Side-chain replacements in a nanobody against the SurA PpiC domain

The site on the PpiC domain of the chaperone SurA from Methylococcus capsulatus mixes nonpolar side chains with charges of both signs. A binder must cover the nonpolar surface while compensating any polar groups it removes from water. None of these binders has been made or assayed, so all structures and binding effects are predictions.

Target sequence: DREYRLGHILIATPREASPDEVKKARERADRVVKELKAGLDFKDASIRYSDDPQALEGGDLGWRKLSEIPSHIAEVVGGMKDGEVSDPIRSPGGYHIVKMLA

Starting nanobody sequence: EVQLQASGGGLVQAGGSLRLSCAASRSLSSIVSMGWYRQAPGKQRELVASILSSGSTSYPDSVKGRFAISRDNAENTVYLQMNSLKPEDTAVYYCNTLGSFYGEFWGQGTQVTVSS

Folding the sequences together gives this model.
């Protein structure tokens, strides 16, 4: 089974987020994706923008088999090329931005 | 996957206290927030306490000042201290985690019954 090495950034929403709070989080996530596609280093983006508790470590999740990736992210990851940055992916915790590191 | 074990429920008289605990099967360091929810018969589940990885806590007005959430990263456990309990607090209490990458996981519930 193929393994993936992923970078991960979380743009968090509050628990029980209102539709407006979700919309604002999506707008923030879209801006981060735009900066990444314009050349911002993923590690720097994680440090600057990610709400992940381990953001200061640069967002590198290490190697994961597809079965170890949540299904809604796995669907996106399966179609990504090396170096590609995803559009924001919604979850209860917020919006996820992933990069195919290898 | 995170597995959650909630405990500490029971029967208590109004004005009394209970401490609920929720042990996680893996380190809490990757968890964005932990929460306690409750659901009384015929009612929607409601959030009663949350704690962020930063230690910041939040409560709805119905329990503010009476309930306190805390976490112990060394034991991978989150607690809910419930004081000045009222019959209206009677419900099944559930703990829940939101992981940064892995999303939401729920524990099995524990019954809290507050007699008048």
């Amino acid at each position: 089974d193929r393994e993936y090495r992923l970078g991960h950034i979380l743009i968090a929403t509050p628990r029980e987020a209102s539709p407006d709070e979700v919309k604002k989080a999506r707008e923030r996530a879209d801006r981060v994706v735009k900066e990444l596609k314009a050349g911002l280093d993923f590690k720097d983006a994680s440090i600057r923008y990610s709400d992940d508790p381990q953001a200061l470590e640069g967002g590198d999740l290490g190697w994961r088999k597809l079965s170890e990736i949540p299904s809604h992210i796995a669907e996106v990851v399966g179609g990504m090329k090396d170096g590609e940055v995803s559009d924001p992916i919604r979850s209860p915790g917020g919006y996820h931005i992933v990069k195919m590191l290898a | 996957e995170v597995q959650l074990q909630a405990s500490g429920g029971g029967l208590v008289q109004a004005g009394g206290s209970l401490r609920l605990s929720c042990a996680a099967s893996r380190s809490l360091s990757s968890i964005v927030s932990m929460g306690w929810y409750r659901q009384a018969p015929g009612k929607q589940r409601e959030l009663v306490a949350s704690i962020l990885s930063s230690g910041s806590t939040s409560y709805p007005d119905s329990v503010k000042g009476r309930f306190a959430i805390s976490r112990d990263n060394a034991e991978n456990t989150v607690y809910l201290q419930m004081n000045s309990l009222k019959p209206e607090d009677t419900a099944v209490y559930y703990c829940n985690t939101l992981g940064s990458f892995y999303g939401e996981f729920w524990g099995q519930g524990t019954q809290v019954t507050v007699s008048s």

Numbering runs sequentially along each chain and follows no antibody scheme; CDR1, CDR2 and CDR3 are the nanobody's binding loops. Each variant is built from and compared with the baseline, the best design up to that point. All replacements are in the binder.

Variant 1. Val32 to Leu changes a CDR1 residue that rests against target Leu10. Predicted affinity falls, and the baseline stays. The model finds no reliable pose, so it is only an inference that the longer side chain fits this space poorly.

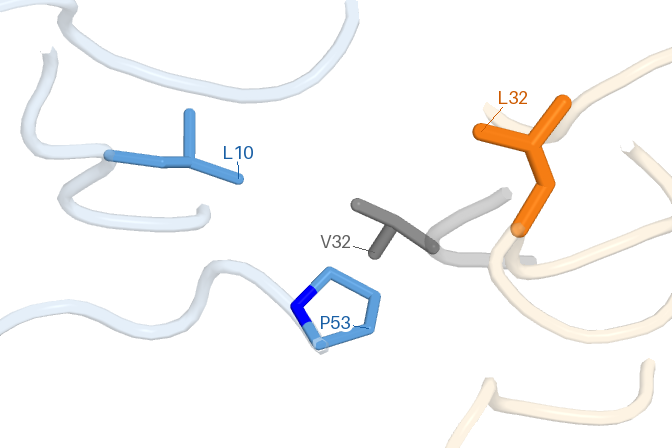
Val32 to Leu is overlaid on the baseline pose, with the old side chain in gray, the new one in orange, and target Leu10 and Pro53 in blue. The close-ups each come from a single predicted structure, whose polar contacts are dashed; the discussion ignores those that don't recur across predictions.

Variant 2. Ser29 to Phe replaces a CDR1 serine that only grazes target Pro53 and Gln54. The variant is far less likely to bind, by the model, and is dropped. Its placement is uncertain, but a bulky ring may crowd the edge of the site or reshape CDR1.

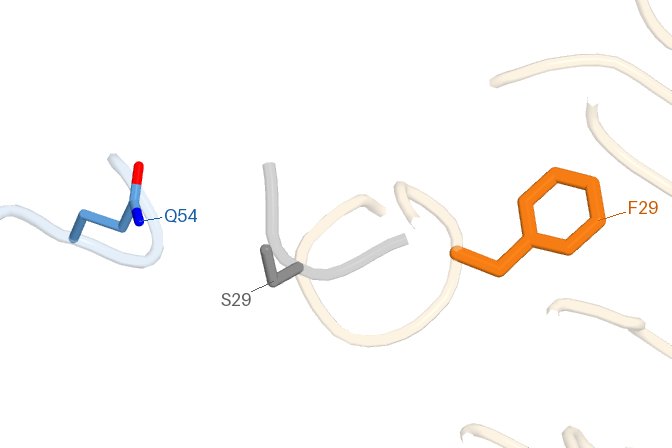
Ser29 to Phe is overlaid on the baseline pose beside target Gln54.

Variant 3. Tyr102 to Glu alters a CDR3 residue that hydrogen-bonds to target Arg64 and lies against Pro70. The replacement is predicted to strengthen binding and enters the baseline. Glu102 gives up the proline contact but forms a salt bridge with Arg64, suggesting that charge pairing is worth more here than ring packing. Elsewhere, binder Ser30 and the Ser29 backbone gain hydrogen bonds to target Asp52 and Gln54, respectively, and binder Leu98 shifts from target Arg15 to Gly93.

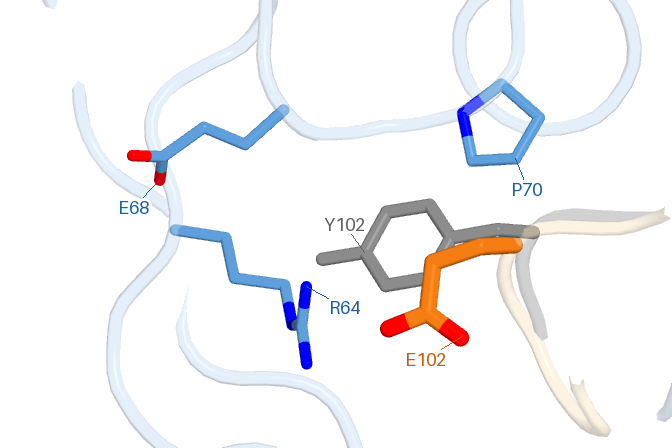
Tyr102 to Glu is shown with target Arg64, Glu68 and Pro70.

Variant 4. Leu98 to Gly and Glu102 to Gly remove CDR3 side chains that contact target Gly93 and pair with target Arg64, respectively. Predicted affinity falls sharply, and neither is kept. No dependable pose emerges. Lost packing, lost charge and a more flexible loop could all contribute, and the two replacements cannot be judged separately.

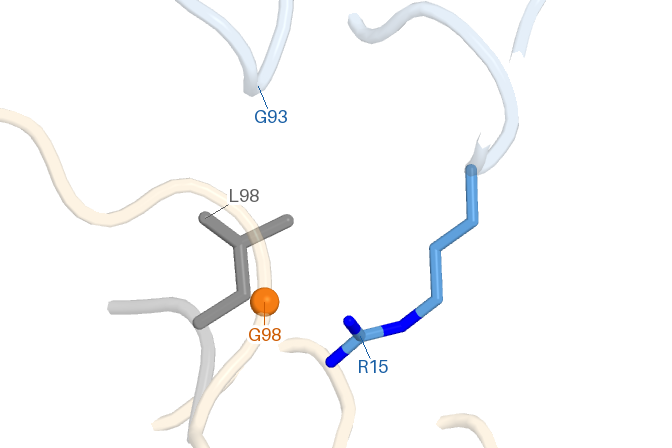
Leu98 to Gly is overlaid on the baseline pose with target Arg15 and Gly93.

Variant 5. Ser100 to His changes a CDR3 serine that sits against target Asp52 and hydrogen-bonds to it. This is predicted to weaken binding greatly, so serine stays. The model cannot place the variant with confidence; the imidazole ring may be too large for the space the hydroxyl occupies.

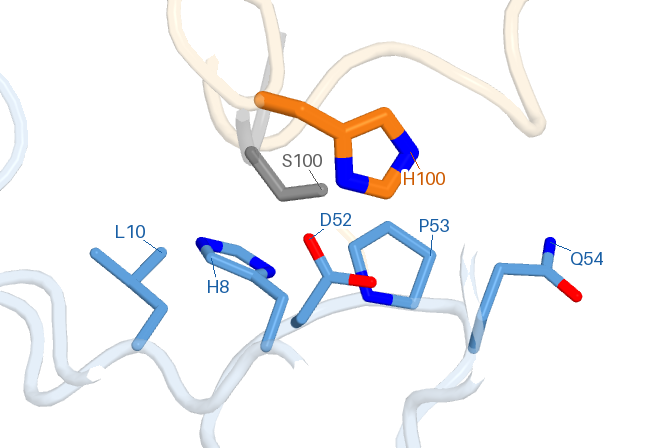
Ser100 to His is shown with target His8, Leu10, Asp52, Pro53 and Gln54.

Variant 6. Ser50 to Asp in CDR2 accompanies Leu98 to Ile in CDR3. The serine makes marginal contact with target Arg15, while the leucine meets target Gly93. Predicted affinity rises, and both replacements carry forward. Asp50 lies against Arg15 and forms a salt bridge with it, Ile98 trades Gly93 for Arg15, and binder Asn96 adds a backbone hydrogen bond to the same arginine. Fuller enclosure of this positive side chain is a plausible cause, although neither replacement can take the credit alone.

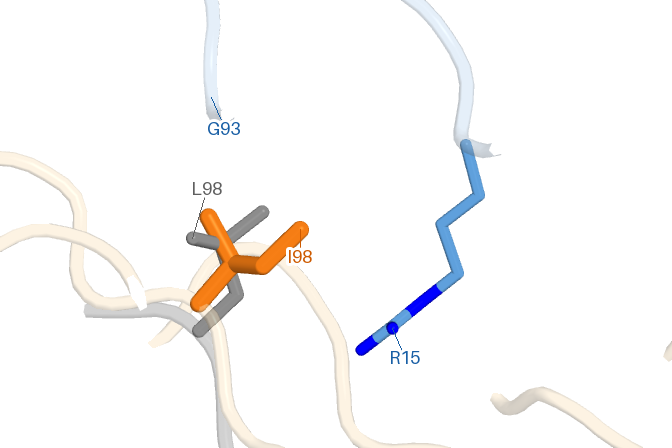
Leu98 to Ile is shown with target Arg15 and Gly93.

Variant 7. Ser53 to Leu enlarges a CDR2 residue that touches target Pro53. By the model, the variant is less likely to bind, and it is set aside. Leucine meets the same proline and finds no new partner, so its extra nonpolar surface may bring a cost with no return.

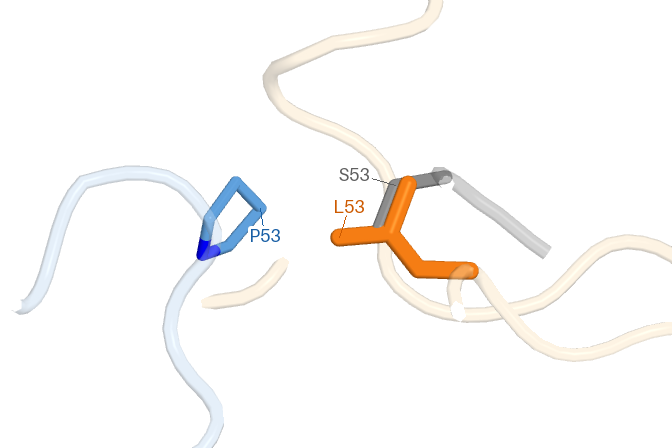
Ser53 to Leu is shown beside target Pro53.

Variant 8. Phe101 to Trp changes the CDR3 ring that nests among target His8, Leu61, Arg64, Ile69, Pro70 and Ile73. The replacement is predicted to weaken binding, and the baseline holds. Tryptophan keeps these contacts except for Arg64, which also loses its salt bridge to binder Glu102. The larger ring probably disturbs the neighboring charge pair.

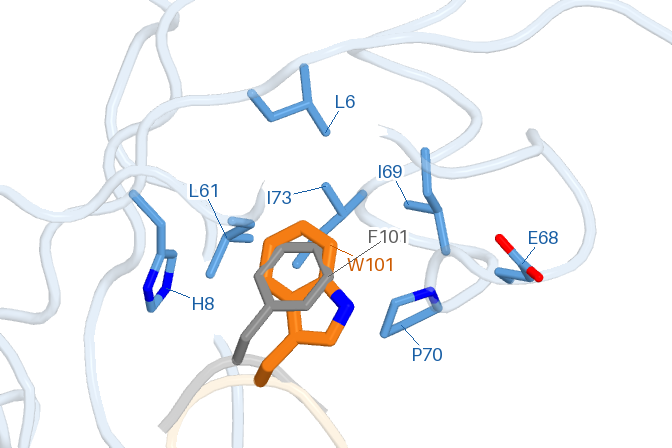
Phe101 to Trp is shown with target Leu6, His8, Leu61, Glu68, Ile69, Pro70 and Ile73.

Variant 9. Ser33 to Thr in CDR1 is combined with Ser100 to Leu in CDR3. Ser33 makes backbone and side-chain hydrogen bonds to target Arg15, and Ser100 bonds to target Asp52. Predicted affinity falls steeply, and both serines are retained. There is no reliable pose to inspect. Leucine lacks the hydroxyl that serves Asp52, and threonine's methyl group may crowd Arg15, but their separate effects are unknown.

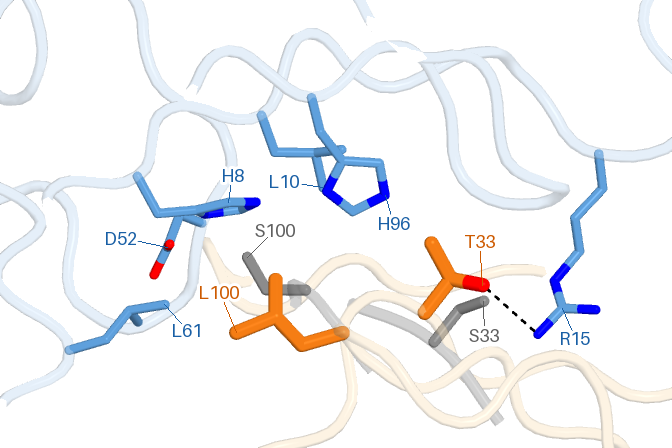
Ser33 to Thr and Ser100 to Leu are shown with target His8, Leu10, Arg15, Asp52, Leu61 and His96.

Variant 10. Phe101 to Ile puts a branched aliphatic group in place of the ring in the target pocket around Leu61 and Ile73. The model rates this variant less likely to bind, so phenylalanine remains. Isoleucine reaches target His8, Leu61 and Ile73 but misses Arg64, Ile69 and Pro70, while binder Ser100 loses its packing against target Asp52. The smaller side chain appears to underfill the pocket.

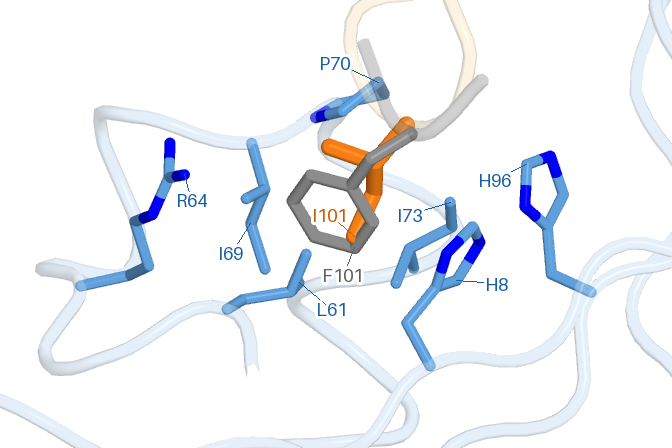
Phe101 to Ile is shown with target His8, Leu61, Arg64, Ile69, Pro70, Ile73 and His96.

Variant 11. Ser100 to Asn exchanges the hydroxyl that bonds to target Asp52 for an amide. The change is predicted to weaken binding substantially and is discarded. Asparagine still touches Asp52 and hydrogen-bonds to it, so the contacts do not explain the loss. A tight limit on size would fit this and the earlier replacements here.

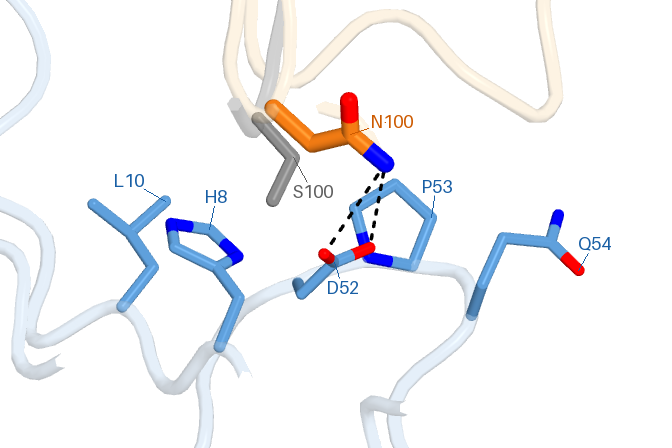
Ser100 to Asn is shown with target His8, Leu10, Asp52, Pro53 and Gln54.

Variant 12. Ser100 to Met gives the same partner of target Asp52 a long, flexible side chain. Predicted affinity falls by a wide margin, leaving the baseline unchanged. Methionine contacts target His8 and Asp52 without the hydrogen bond, and target Arg64 loses its contacts with binder Phe101 and Glu102. Binder Ser53 gains a hydrogen bond to the backbone of target Asp51, but this apparently cannot offset the disturbance of CDR3.

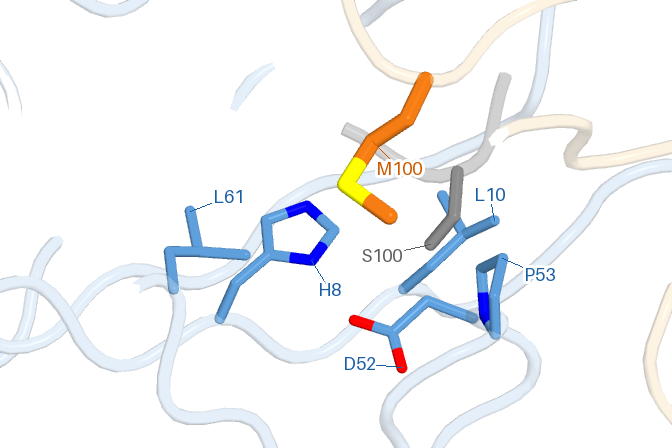
Ser100 to Met is shown with target His8, Leu10, Asp52, Pro53 and Leu61.

Variant 13. Gly99 to Leu adds a side chain at a CDR3 position with no persistent target contact. The variant is more likely to bind, by the model, and becomes the baseline. Leu99 has no stable partner on the target either, but binder Ser30 gains a hydrogen bond to target Gln54, and binder Ile98 reaches target Gly93. The benefit is probably indirect, perhaps because replacing glycine restricts the loop's freedom.

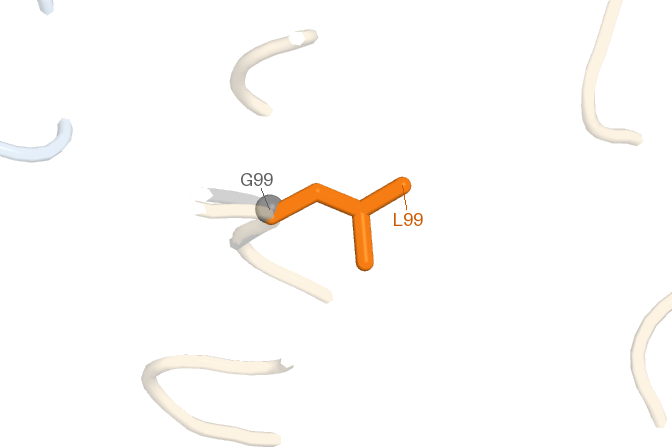
Gly99 to Leu is shown, with no target residue near enough to draw.

Variant 14. Ile31 to Met in CDR1 comes with Leu52 to Arg in CDR2. Ile31 brushes target Pro53, and Leu52 has no lasting target contact. Predicted affinity is about the same, and the baseline stays. Met31 and Arg52 remain as peripheral as the residues they replace. Binder Val32 picks up contact with target Leu10, while binder Ser30 loses its hydrogen bonds to target Asp52 and Gln54.

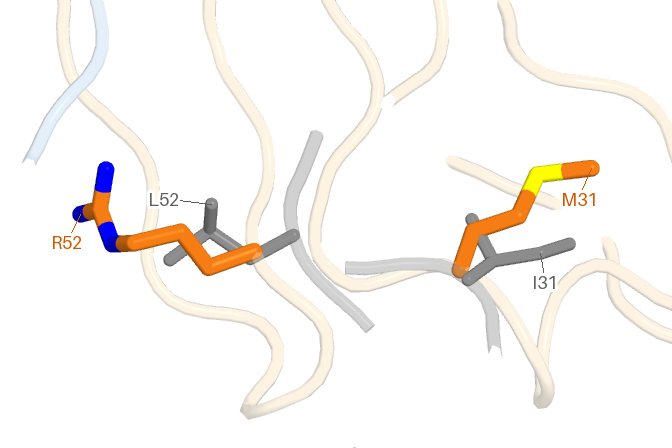
Ile31 to Met and Leu52 to Arg are shown, with no target residue within drawing range.

Variant 15. Ser53 to Arg brings a long, positive side chain to the CDR2 position against target Pro53. It is predicted to weaken binding and is not adopted. The proline contact persists, while binder Ser30 loses its bonds to target Asp52 and Gln54. Variant 14 tolerates that same loss, so excess bulk at position 53, as with leucine, is the more consistent explanation.

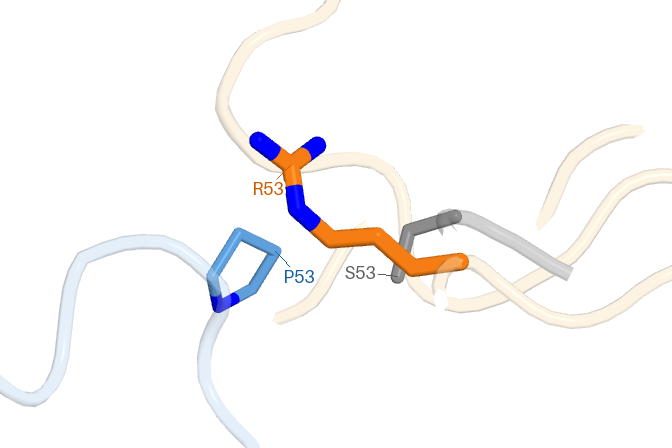
Ser53 to Arg is shown beside target Pro53.

Variant 16. Ile31 to Met, now alone, changes the CDR1 residue that skims target Pro53. The model finds binding about as likely as before, and isoleucine stays. Methionine makes the same faint contact. Binder Ser30 again loses its hydrogen bonds to the target, which suggests that they contribute little.

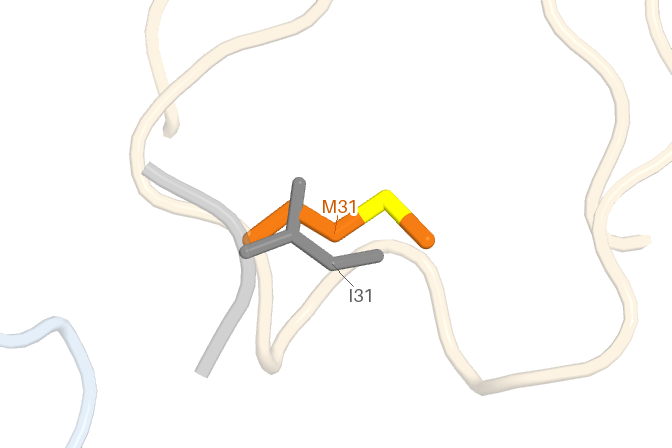
Ile31 to Met is shown, with no target residue close enough to include.

Variant 17. Leu52 to Arg, also alone, places a charge at a CDR2 position that lacks a consistent target partner. Predicted affinity holds roughly level, and the baseline is retained. Arginine only just reaches target Ala12, Thr13 and Pro14, and probably remains mostly in water.

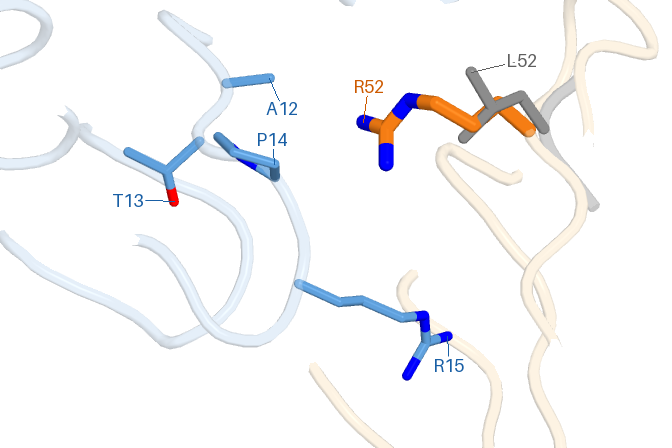
Leu52 to Arg is shown with target Ala12, Thr13, Pro14 and Arg15.

Variant 18. Ser30 to Ile in CDR1 is paired with Leu52 to Arg. Ser30 hydrogen-bonds to target Asp52 and Gln54, whereas binder Leu52 has no regular contact. The pair is predicted to leave binding essentially unchanged and is not carried forward. Ile30 lightly touches target Pro53 and Gln54, binder Arg52 finds no stable partner, and binder Val32 settles against Pro53. The Ser30 bonds again seem dispensable, perhaps because water can replace them.

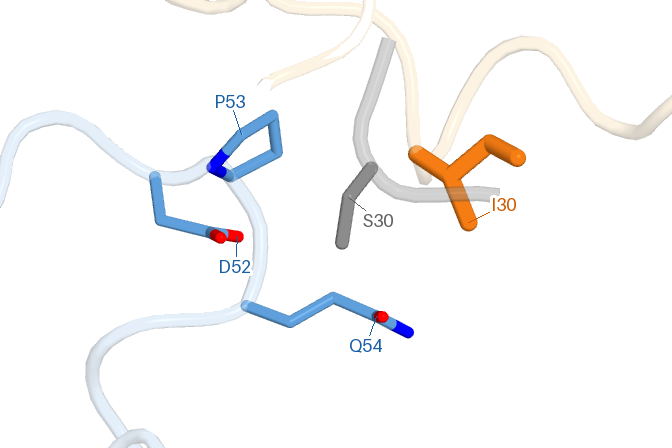
Ser30 to Ile is shown with target Asp52, Pro53 and Gln54.

Variant 19. Ser33 to Gln and Ile98 to Gly both alter neighbors of target Arg15. The serine hydrogen-bonds to it, and the isoleucine lies against it and target Gly93. By the model, this variant is much less likely to bind, and the baseline stands. No trustworthy pose is found. Lengthening one side chain and removing the other may disrupt the fit around Arg15, though either could dominate.

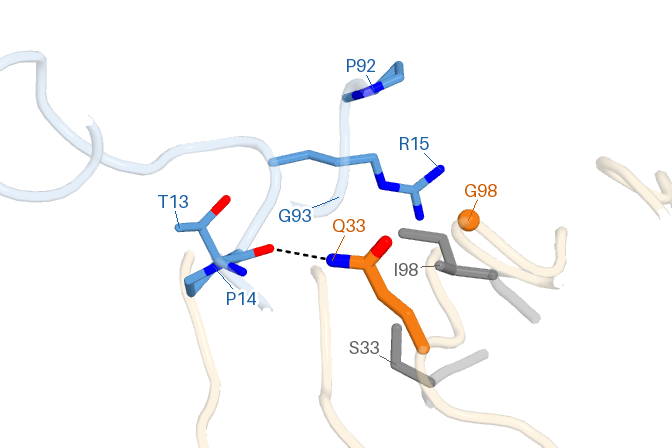
Ser33 to Gln and Ile98 to Gly are shown with target Thr13, Pro14, Arg15, Pro92 and Gly93.

The best design overall is variant 13, which carries Ser50 to Asp, Leu98 to Ile, Gly99 to Leu and Tyr102 to Glu. Its predicted affinity is far above that of the starting nanobody, and its interface is modelled with confidence.

Final sequence: EVQLQASGGGLVQAGGSLRLSCAASRSLSSIVSMGWYRQAPGKQRELVADILSSGSTSYPDSVKGRFAISRDNAENTVYLQMNSLKPEDTAVYYCNTILSFEGEFWGQGTQVTVSS

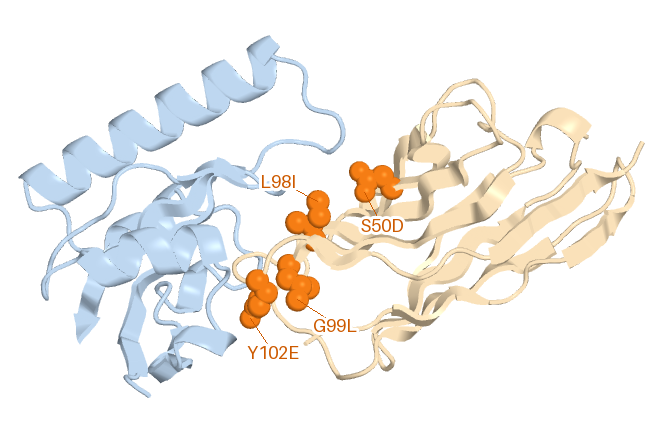
The whole final complex is shown with the target in pale blue, the binder in pale orange, and side chains that differ from the start as orange spheres.

Against this target, the predictions favor an acidic partner for each of the site's arginines. Binder Glu102 pairs with target Arg64, and binder Asp50 pairs with target Arg15, although the benefit of Asp50 is seen only together with Ile98. The binder further surrounds Arg15 with hydrogen bonds from Ser33, Tyr37 and Asn96 and with nonpolar contact from Leu47 and Ile98. The paired replacements that alter Ser33 or put glycine at position 98 are all strongly disfavored.

Elsewhere, the predictions favor closely matched size. Phenylalanine at binder position 101 suits the largely nonpolar pocket better than tryptophan or isoleucine. Position 100 calls for a small hydrogen-bonding serine facing target Asp52, since every variant with a larger residue there fares far worse. Added bulk is also best avoided at binder Ser29, Val32 and Ser53. Leucine is preferred to glycine at position 99, possibly for its effect on loop shape, while binder positions 30, 31 and 52 accept the replacements tried with little predicted gain or loss.